# Nanobody substitutions against ribosome-binding factor A

The nanobody covers a largely hydrophobic surface of ribosome-binding factor A from an unclassified Candidatus Dependentiae bacterium, formed by an early helix, a neighbouring strand and the C-terminal helix.

Target sequence: MKSVSEIKRARKESQLQRVVSQLLLEQTLDDPILKGIFVNRAELNPKKTVCTVLFYSELGKEHFEKILQHLILYKPSLRSAIAREVPGRYTPDIVFRYDDQLIKQLALENLIESLKD

Starting nanobody (VHH): QVQLVETGGGLVQAGGSLRLSCVASGGRVIFLGMGWFRQAPGKERDFVAGIISIGGRTYYQDSVKGRFTISRDNAKNTVYLQMNSLKPEDTAVYYCKALKATALTPFDYEPVWGRGTLVTVSS

The predicted pose of the binder on its target:
Amino acid sequence: MKSVSEIKRARKESQLQRVVSQLLLEQTLDDPILKGIFVNRAELNPKKTVCTVLFYSELGKEHFEKILQHLILYKPSLRSAIAREVPGRYTPDIVFRYDDQLIKQLALENLIESLKD
Amino acid sequence: QVQLVETGGGLVQAGGSLRLSCVASGGRVIFLGMGWFRQAPGKERDFVAGIISIGGRTYYQDSVKGRFTISRDNAKNTVYLQMNSLKPEDTAVYYCKALKATALTPFDYEPVWGRGTLVTVSS
Repeated sequence: MKSVSEIKRARKESQLQRVVSQLLLEQTLDDPILKGIFVNRAELNPKKTVCTVLFYSELGKEHFEKILQHLILYKPSLRSAIAREVPGRYTPDIVFRYDDQLIKQLALENLIESLKD
Repeated sequence: QVQLVETGGGLVQAGGSLRLSCVASGGRVIFLGMGWFRQAPGKERDFVAGIISIGGRTYYQDSVKGRFTISRDNAKNTVYLQMNSLKPEDTAVYYCKALKATALTPFDYEPVWGRGTLVTVSS
């Protein structure tokens, strides 16, 4: 059974994942260096002070690592936008990492079925 | 407002070739997938071919495998359908479809459709 603390953290993670994904689309749409990367999920540490945004890259992990220093330049604008759009006393630090987990098969099946429909 | 415009349709003899193009306009957008459908008179709209951005995989209706090739221009939001060895049963209006990302994630998208281009294959 999940504690109240765990339930609240999971809800915040889902909110952050959605908001971060939308903001990054808006802020990076015109940036060809970041083409082919996608947010897969977001994780919040137990203290809710650090949000790790986990990415998938069409060109793989090595490519993501090459562009990471460029992606980091977006952190200040992202944090500022999160502070405006996400209620809360604190805005967590943002860390970007590659998601070593594969995109879930169900999500890919839904995408393929949506294209075919 | 994103719009898809198909070009390249027309009249061609059986055994001939056509190349369809679908160009996105009306703003900047990320597509998670693009593809082609066709609808012959009195028939339902059928999937023909598609390409998914994630992994670059392509998908074809069985009746067009080996004859049709879908490709994407990485520099543009443009998809092509190369149609070879055309048959009278390929006669249809061909529609472009794309899945427009609504967030930087493979989970959030919405469909966009083109208006279609007529392909007629004569005997």

Numbering is sequential along each chain and follows no antibody scheme. In the starting design, the nanobody's CDR3 reaches across the early helix, strand and C-terminal helix. CDR1 lies against target Leu25, Leu29 and Phe38, while CDR2 and the framework meet the C-terminal region. All structures and outcomes here are computed, and none has been confirmed by experiment. Substitutions are always in the nanobody, and each mutant is built on and compared with the best design so far.

Mutant 1 combines p.Gly35Arg in CDR1 with p.Tyr59Phe in CDR2 and ranks far lower. Gly35 originally just grazes target Leu115, and Tyr59 rests on target Ile112 and Lys116. The mutant has no reliable modelled pose. A long, charged arginine may be hard to fit beside a leucine, but its effect cannot be separated from the loss of the tyrosine hydroxyl.

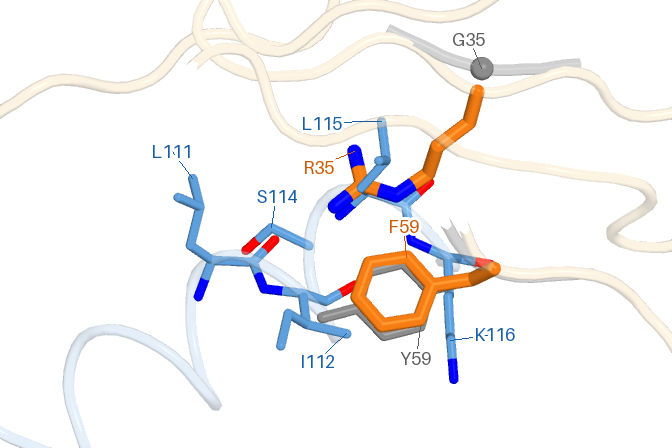
p.Gly35Arg and p.Tyr59Phe laid onto the earlier pose near target Ile112, Leu115 and Lys116, with old side chains gray, new ones orange and target residues blue. These views use one predicted model apiece and draw its polar contacts as dashes; a bond that most other predictions lack is treated as absent in the text.

Mutant 2, with p.Leu32Thr in CDR1 and p.Ser53Gly in CDR2, is predicted to be strongly deleterious. Leu32 packs against target Phe38 and Leu111, whereas the shorter, more polar threonine only brushes Leu111. Nanobody Leu99 also loses Leu111. Position 53 stays at the fringe of target Glu58. Thinner hydrophobic packing is the likelier cause, although neither substitution is tried alone.

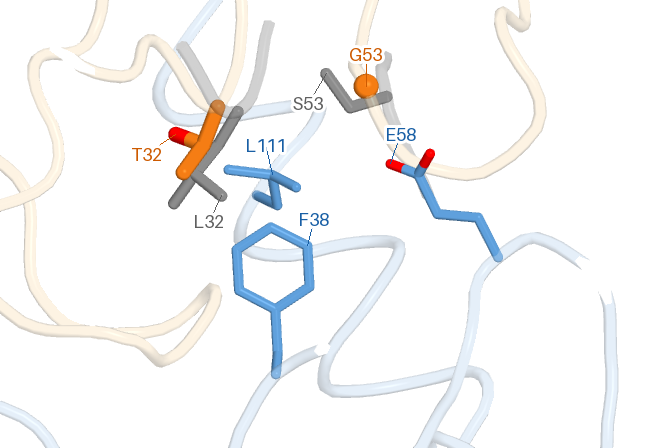
p.Leu32Thr and p.Ser53Gly with target Phe38, Glu58 and Leu111.

Mutant 3 carries p.Gly50Ser in CDR2 and ranks worse. Glycine hardly reaches target Leu115, while serine packs against it, as do framework Phe37 and Phe47 in this mutant. However, nanobody Lys97 loses its hydrogen bond to the Leu115 backbone, and nanobody Ile54 leaves target Leu108. Even a small side chain here seems to shift the surrounding fit.

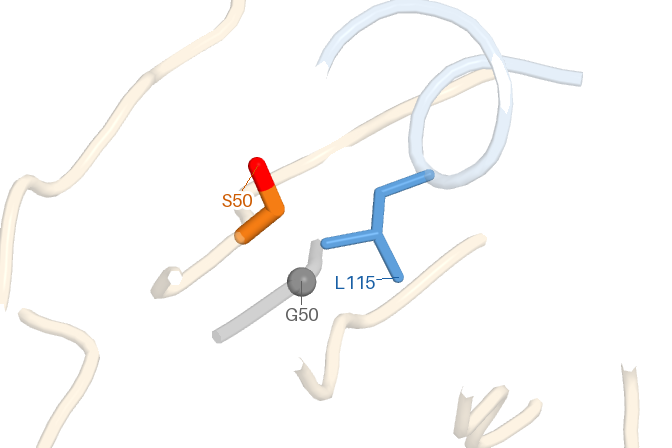
p.Gly50Ser beside target Leu115.

Mutant 4 makes p.Leu104Phe in CDR3, which is expected to hurt greatly. Leu104 lies against target Leu24, Leu25 and Phe38, and forms backbone hydrogen bonds with target Ser21 and Val39. Phenylalanine keeps all of this and adds packing on target Ser21, Ile37 and Phe55, while nanobody Ala103 loses target Gln22. The extra contacts bring no benefit, perhaps because the rigid ring suits the pocket less well than leucine.

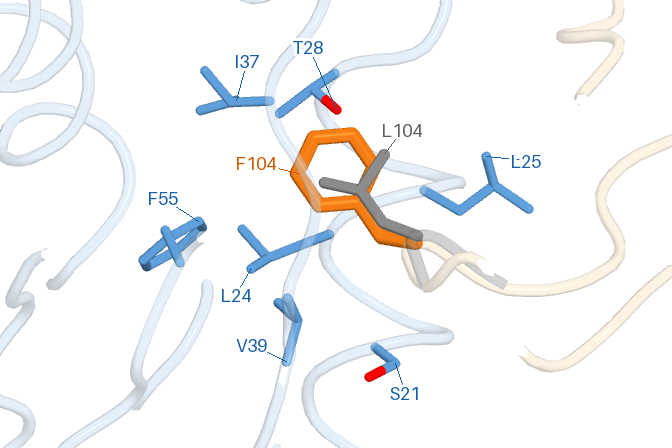
p.Leu104Phe among target Ser21, Leu24, Leu25, Ile37, Val39 and Phe55.

Mutant 5, p.Ser53His in CDR2, is predicted to be neutral. Serine and histidine alike make only glancing contact with target Glu58, which suggests a peripheral position with room to spare. The substitution is not kept.

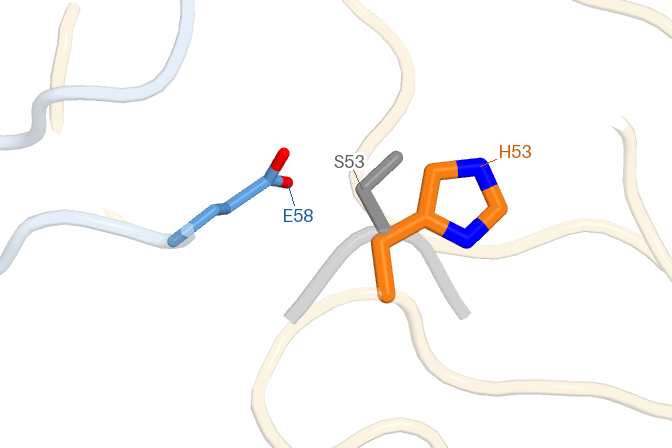
p.Ser53His near target Glu58.

Mutant 6 introduces p.Gly35Met in CDR1 and ranks far worse. With methionine replacing the glycine at the edge of target Leu115, no dependable pose emerges. Methionine is uncharged, so bulk is a plausible problem shared with the earlier arginine, whether at the interface or within the nanobody itself.

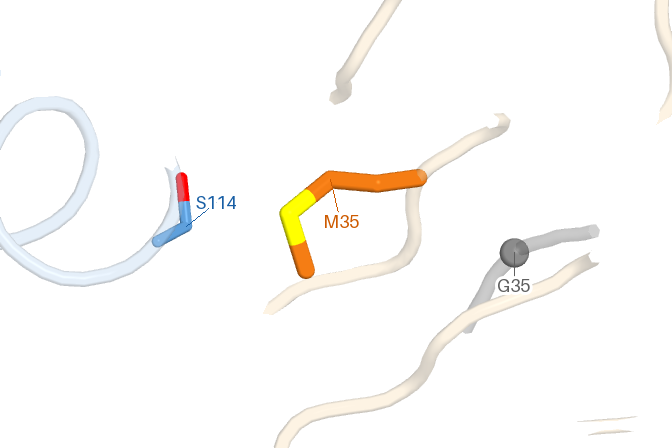
p.Gly35Met near target Ser114.

Mutant 7 pairs p.Ala101Val with p.Tyr109Trp, both in CDR3, and ranks much lower. Ala101 is only marginally in contact with target Leu25. Tyr109 lies on target Leu111 and Ser114, hydrogen bonding to Ser114 and the backbone of target Asn110. The mutant cannot be placed with confidence. Tryptophan is larger and lacks the hydroxyl, but the branched valine could also disturb the loop.

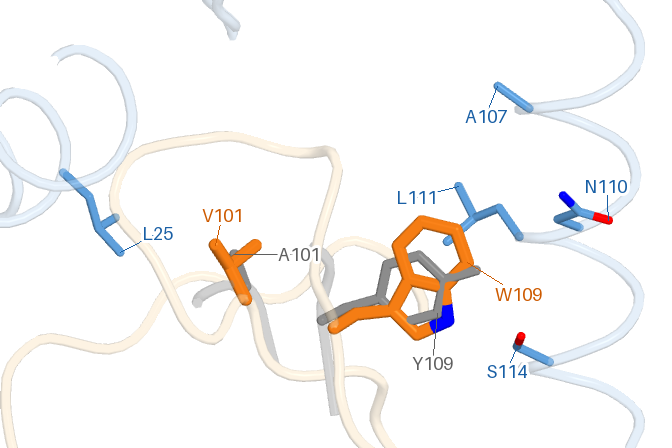
p.Ala101Val and p.Tyr109Trp laid onto the earlier pose, with target Leu25, Asn110, Leu111 and Ser114.

Mutant 8 has p.Gly50Arg in CDR2, and this is expected to hurt. Unlike glycine, arginine stretches over target Ile112, Leu115 and Lys116, but it brings a positive charge close to that lysine. Contacts shift elsewhere: nanobody Thr105 gains a hydrogen bond to target Gln17, while nanobody Phe47 loses Lys116 and Ile54 loses target Ile103. Since serine also ranks worse, repulsion is probably at most an addition to the cost of filling this space.

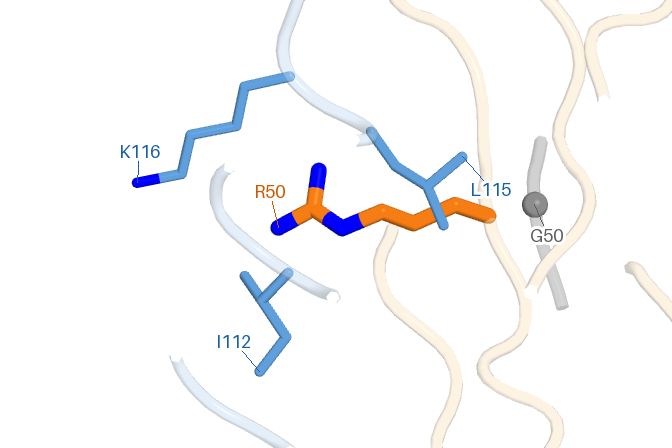
p.Gly50Arg against target Ile112, Leu115 and Lys116.

Mutant 9 places p.Pro106Ile in CDR3 and ranks higher. Proline only skims target Phe38, Val39 and Ile103, whereas isoleucine packs against target Phe38, Ile103 and Ala107. The larger aliphatic side chain appears to fill a hydrophobic gap between the strand and the C-terminal helix. This mutant becomes the best design so far, and Ile106 is carried forward.

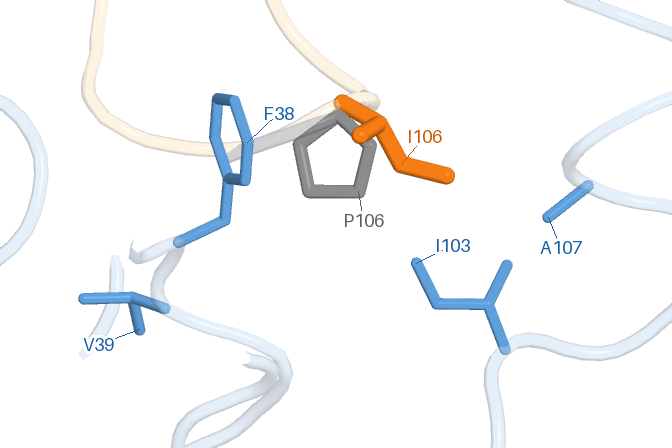
p.Pro106Ile with target Phe38, Val39, Ile103 and Ala107.

Mutant 10, p.Leu104Ile in CDR3, is predicted to be strongly deleterious. In the updated design, Leu104 packs against target Ser21, Leu24, Leu25, Thr28, Ile37 and Phe38. Isoleucine retains the backbone hydrogen bonds but gives up packing on Ser21, Thr28 and Ile37. Nanobody Ile30 also loses Leu25, and Ile106 loses Phe38. The two side chains are equal in size, so the pocket seems to select for shape, with isoleucine branching too near the backbone.

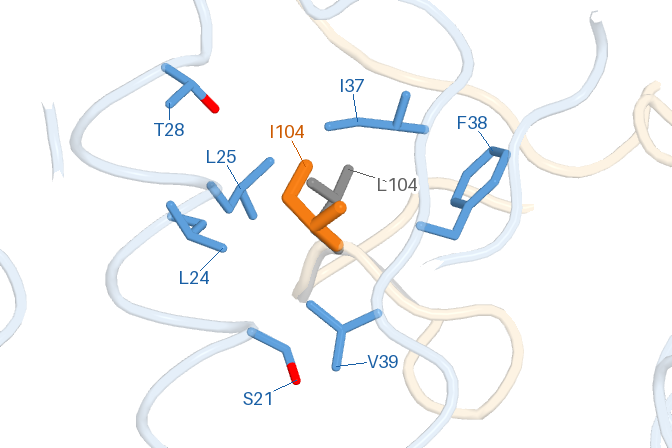
p.Leu104Ile among target Ser21, Leu24, Leu25, Thr28, Ile37 and Phe38.

Mutant 11 joins p.Leu104Asn and p.Tyr109Met in CDR3 and ranks far lower. No trustworthy pose is found. Asparagine offers a polar amide to the mostly nonpolar pocket that holds Leu104, and methionine cannot reproduce the hydrogen bond from Tyr109 to target Ser114. Either change could be responsible.

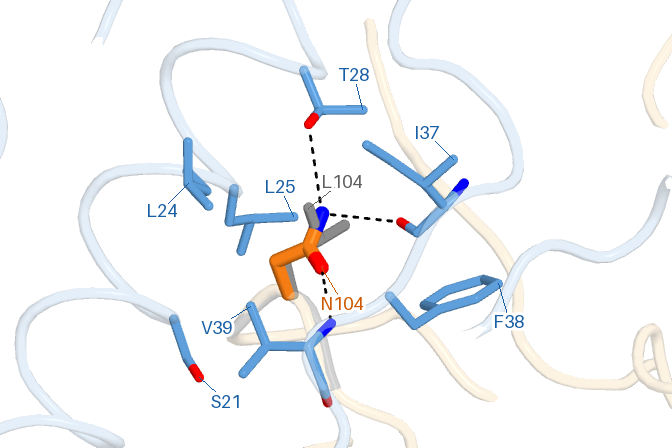
p.Leu104Asn with target Ser21, Leu24, Leu25, Ile37 and Phe38.

Mutant 12 combines p.Ala103Gly with p.Leu104Phe in CDR3 and ranks much worse. Ala103 normally sits against target Ser21 and Gln22, next to the Leu104 pocket. Phenylalanine alone was already unfavourable in the starting design but still gave a defined pose, which this pair does not. Removing the alanine methyl group may unsettle the loop further.

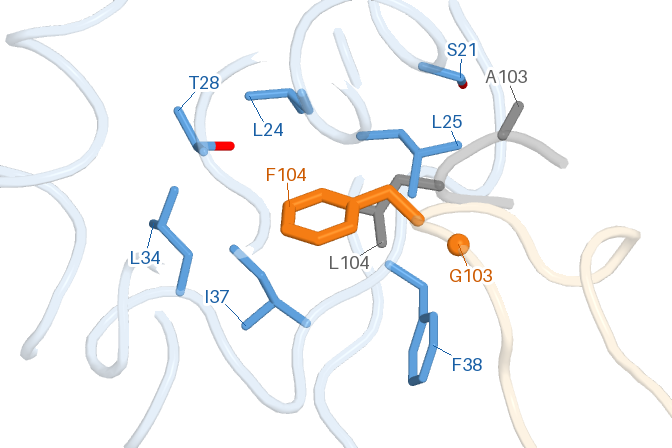
p.Ala103Gly and p.Leu104Phe near target Ser21, Leu24, Leu25 and Phe38.

Mutant 13 brings together p.Ile52Phe in CDR2 and p.Thr105Phe in CDR3, a pair expected to hurt badly. Beforehand, Ile52 nestles against target Leu111, Ile112 and Leu115, and Thr105 hydrogen bonds to the backbone of target Val39. The mutant's position on the target is uncertain. One ring may crowd the helix and the other removes a hydroxyl, but their effects cannot be told apart.

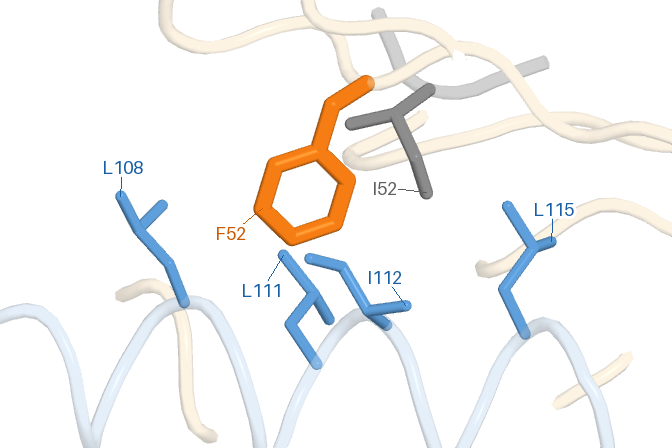
p.Ile52Phe with target Leu108, Leu111, Ile112 and Leu115.

Mutant 14 carries p.Ala103Gly alone in CDR3 and ranks far lower. This change is enough to leave the complex without a reliable pose, even with Leu104 intact. Glycine removes the methyl group that meets target Ser21 and Gln22. It also makes the backbone more flexible, which may matter directly beside the hydrogen bonds of Leu104.

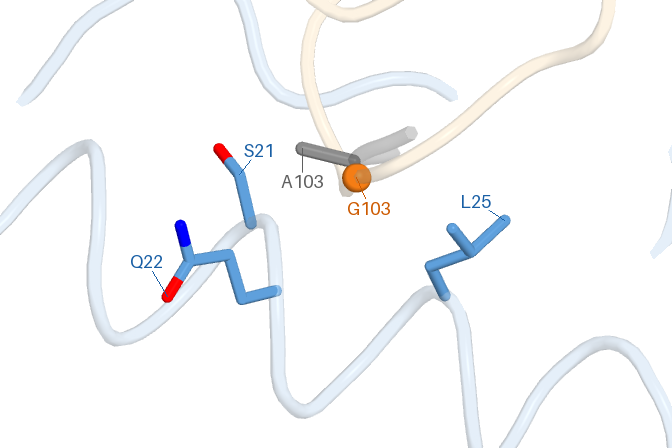
p.Ala103Gly laid onto the earlier pose beside target Ser21, Gln22 and Leu25.

Mutant 15, with p.Gly33Ala in CDR1 and p.Ile106Leu in CDR3, is predicted to be strongly beneficial. Alanine packs against target Leu115, which glycine scarcely reaches. Leucine keeps target Phe38 and Ala107 and exchanges target Ile103 for Tyr56. Nanobody Lys97 gains packing on Leu115, while nanobody Ile52 loses it, and nanobody Phe37 and Tyr59 lose target Asp117 and Lys116, respectively. Both substitutions plausibly improve the hydrophobic fit, though neither can be credited alone. Both are carried forward in the new best design so far.

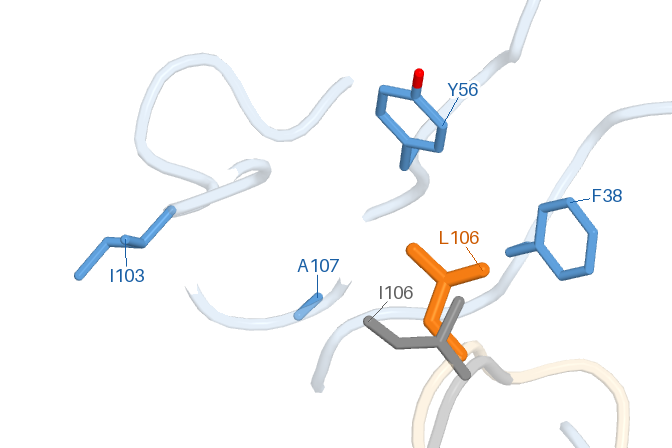
p.Ile106Leu with target Phe38, Tyr56, Ile103 and Ala107.

Mutant 16 makes p.Thr105Ser and p.Leu106Pro in CDR3 and ranks far worse. Thr105 packs against target Val39 in the current design, but serine, lacking its methyl group, only skirts that area. Proline meets target Ile103 in place of Phe38, Tyr56 and Ala107, and nanobody Ile30 shifts from target Leu25 to Phe38. The result agrees with the earlier gain from replacing proline, although serine may share the blame.

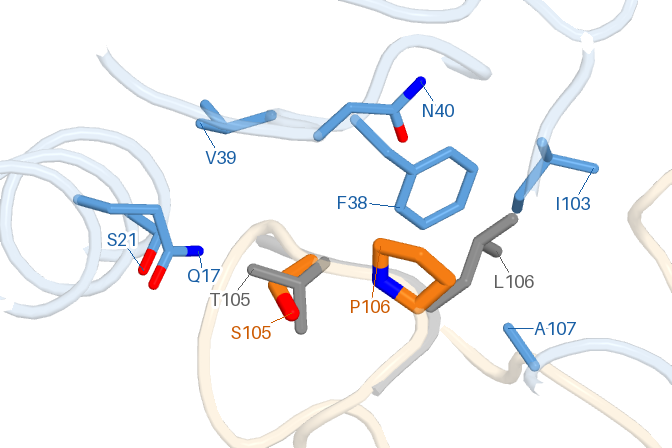
p.Thr105Ser and p.Leu106Pro near target Phe38, Val39, Ile103 and Ala107.

Mutant 17 pairs p.Leu106Phe with p.Tyr109Ser in CDR3 and ranks much lower. Phenylalanine holds on to target Phe38 and Tyr56 but loses target Ala107. Serine makes no lasting contact where tyrosine covered target Leu111 and hydrogen bonded to Ser114. Nanobody Lys97 also loses its bond to the Ser114 backbone, and Leu99 loses Leu111, despite some new packing elsewhere. A looser hold on the C-terminal helix is a likely cause, but neither substitution is isolated.

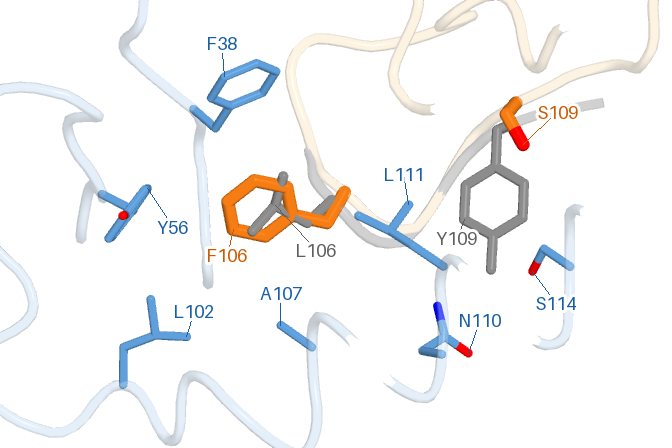
p.Leu106Phe and p.Tyr109Ser with target Phe38, Tyr56, Ala107, Leu111 and Ser114.

Mutant 18, p.Thr102Gly in CDR3, is expected to hurt severely. Thr102 has only faint contact with target Gln22 and Leu25, yet the glycine variant has no well-defined pose. The contacts do not explain this. Threonine may help hold the loop in shape.

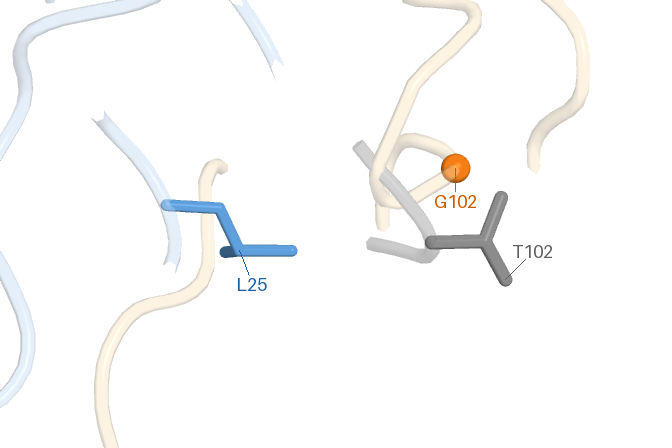
p.Thr102Gly near target Leu25.

Mutant 19 combines p.Ile30Glu in CDR1 with p.Leu104Phe in CDR3 and ranks far worse. Ile30 covers target Leu25 and Leu29, and glutamate trades this packing for a salt bridge with target Lys35. Phenylalanine keeps the backbone hydrogen bonds and reaches target Phe55, but loses target Thr28. Because it is unfavourable alone in the starting design, the glutamate's share is unclear. The new salt bridge does not rescue the pair.

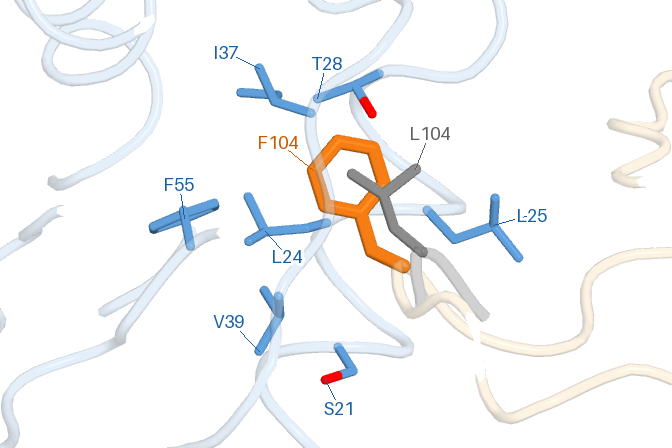
p.Leu104Phe among target Leu24, Leu25, Thr28, Ile37 and Phe55.

The best design overall is mutant 15, which differs from the start by p.Gly33Ala and p.Pro106Leu. It ranks far higher than the starting nanobody, and its interface is predicted with confidence.

Final nanobody: QVQLVETGGGLVQAGGSLRLSCVASGGRVIFLAMGWFRQAPGKERDFVAGIISIGGRTYYQDSVKGRFTISRDNAKNTVYLQMNSLKPEDTAVYYCKALKATALTLFDYEPVWGRGTLVTVSS

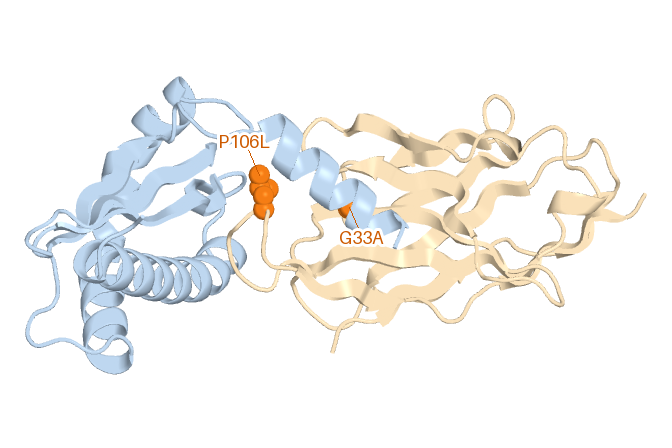
The whole final complex, with the target pale blue, the nanobody pale orange and side chains that differ from the start as orange spheres.

For this target, the predictions favour closely fitted hydrophobic side chains supported by backbone hydrogen bonds. Nanobody position 104 calls for leucine in the pocket around target Leu24, Leu25 and Ile37, with its backbone paired to target Ser21 and Val39. The neighbouring Thr102 and Ala103 are best retained. Position 106 favours an aliphatic side chain against target Phe38 and Ala107: isoleucine ranks above proline, and leucine together with Ala33 ranks best.

Along the target's C-terminal helix, the favoured design covers Leu111, Ile112 and Leu115 with nanobody Leu32, Ala33, Ile52 and Leu99. Nanobody Tyr109 supplies a ring and a hydrogen bond at target Ser114, and Lys97 bonds to the backbone at the end of the helix. On the other side, nanobody Ile30 covers target Leu25 and Leu29, and Arg28 pairs with target Asp30. None of these residues is changed on its own, so their roles rest mainly on modelled contacts.

The predictions argue against bulk at nanobody position 35, replacing Gly50, glycine at 102 or 103, and phenylalanine or isoleucine at 104, while position 53 tolerates histidine. Added contacts can accompany a lower rank, so new packing looks most promising where it fills a gap and leaves the CDR3 anchor in place.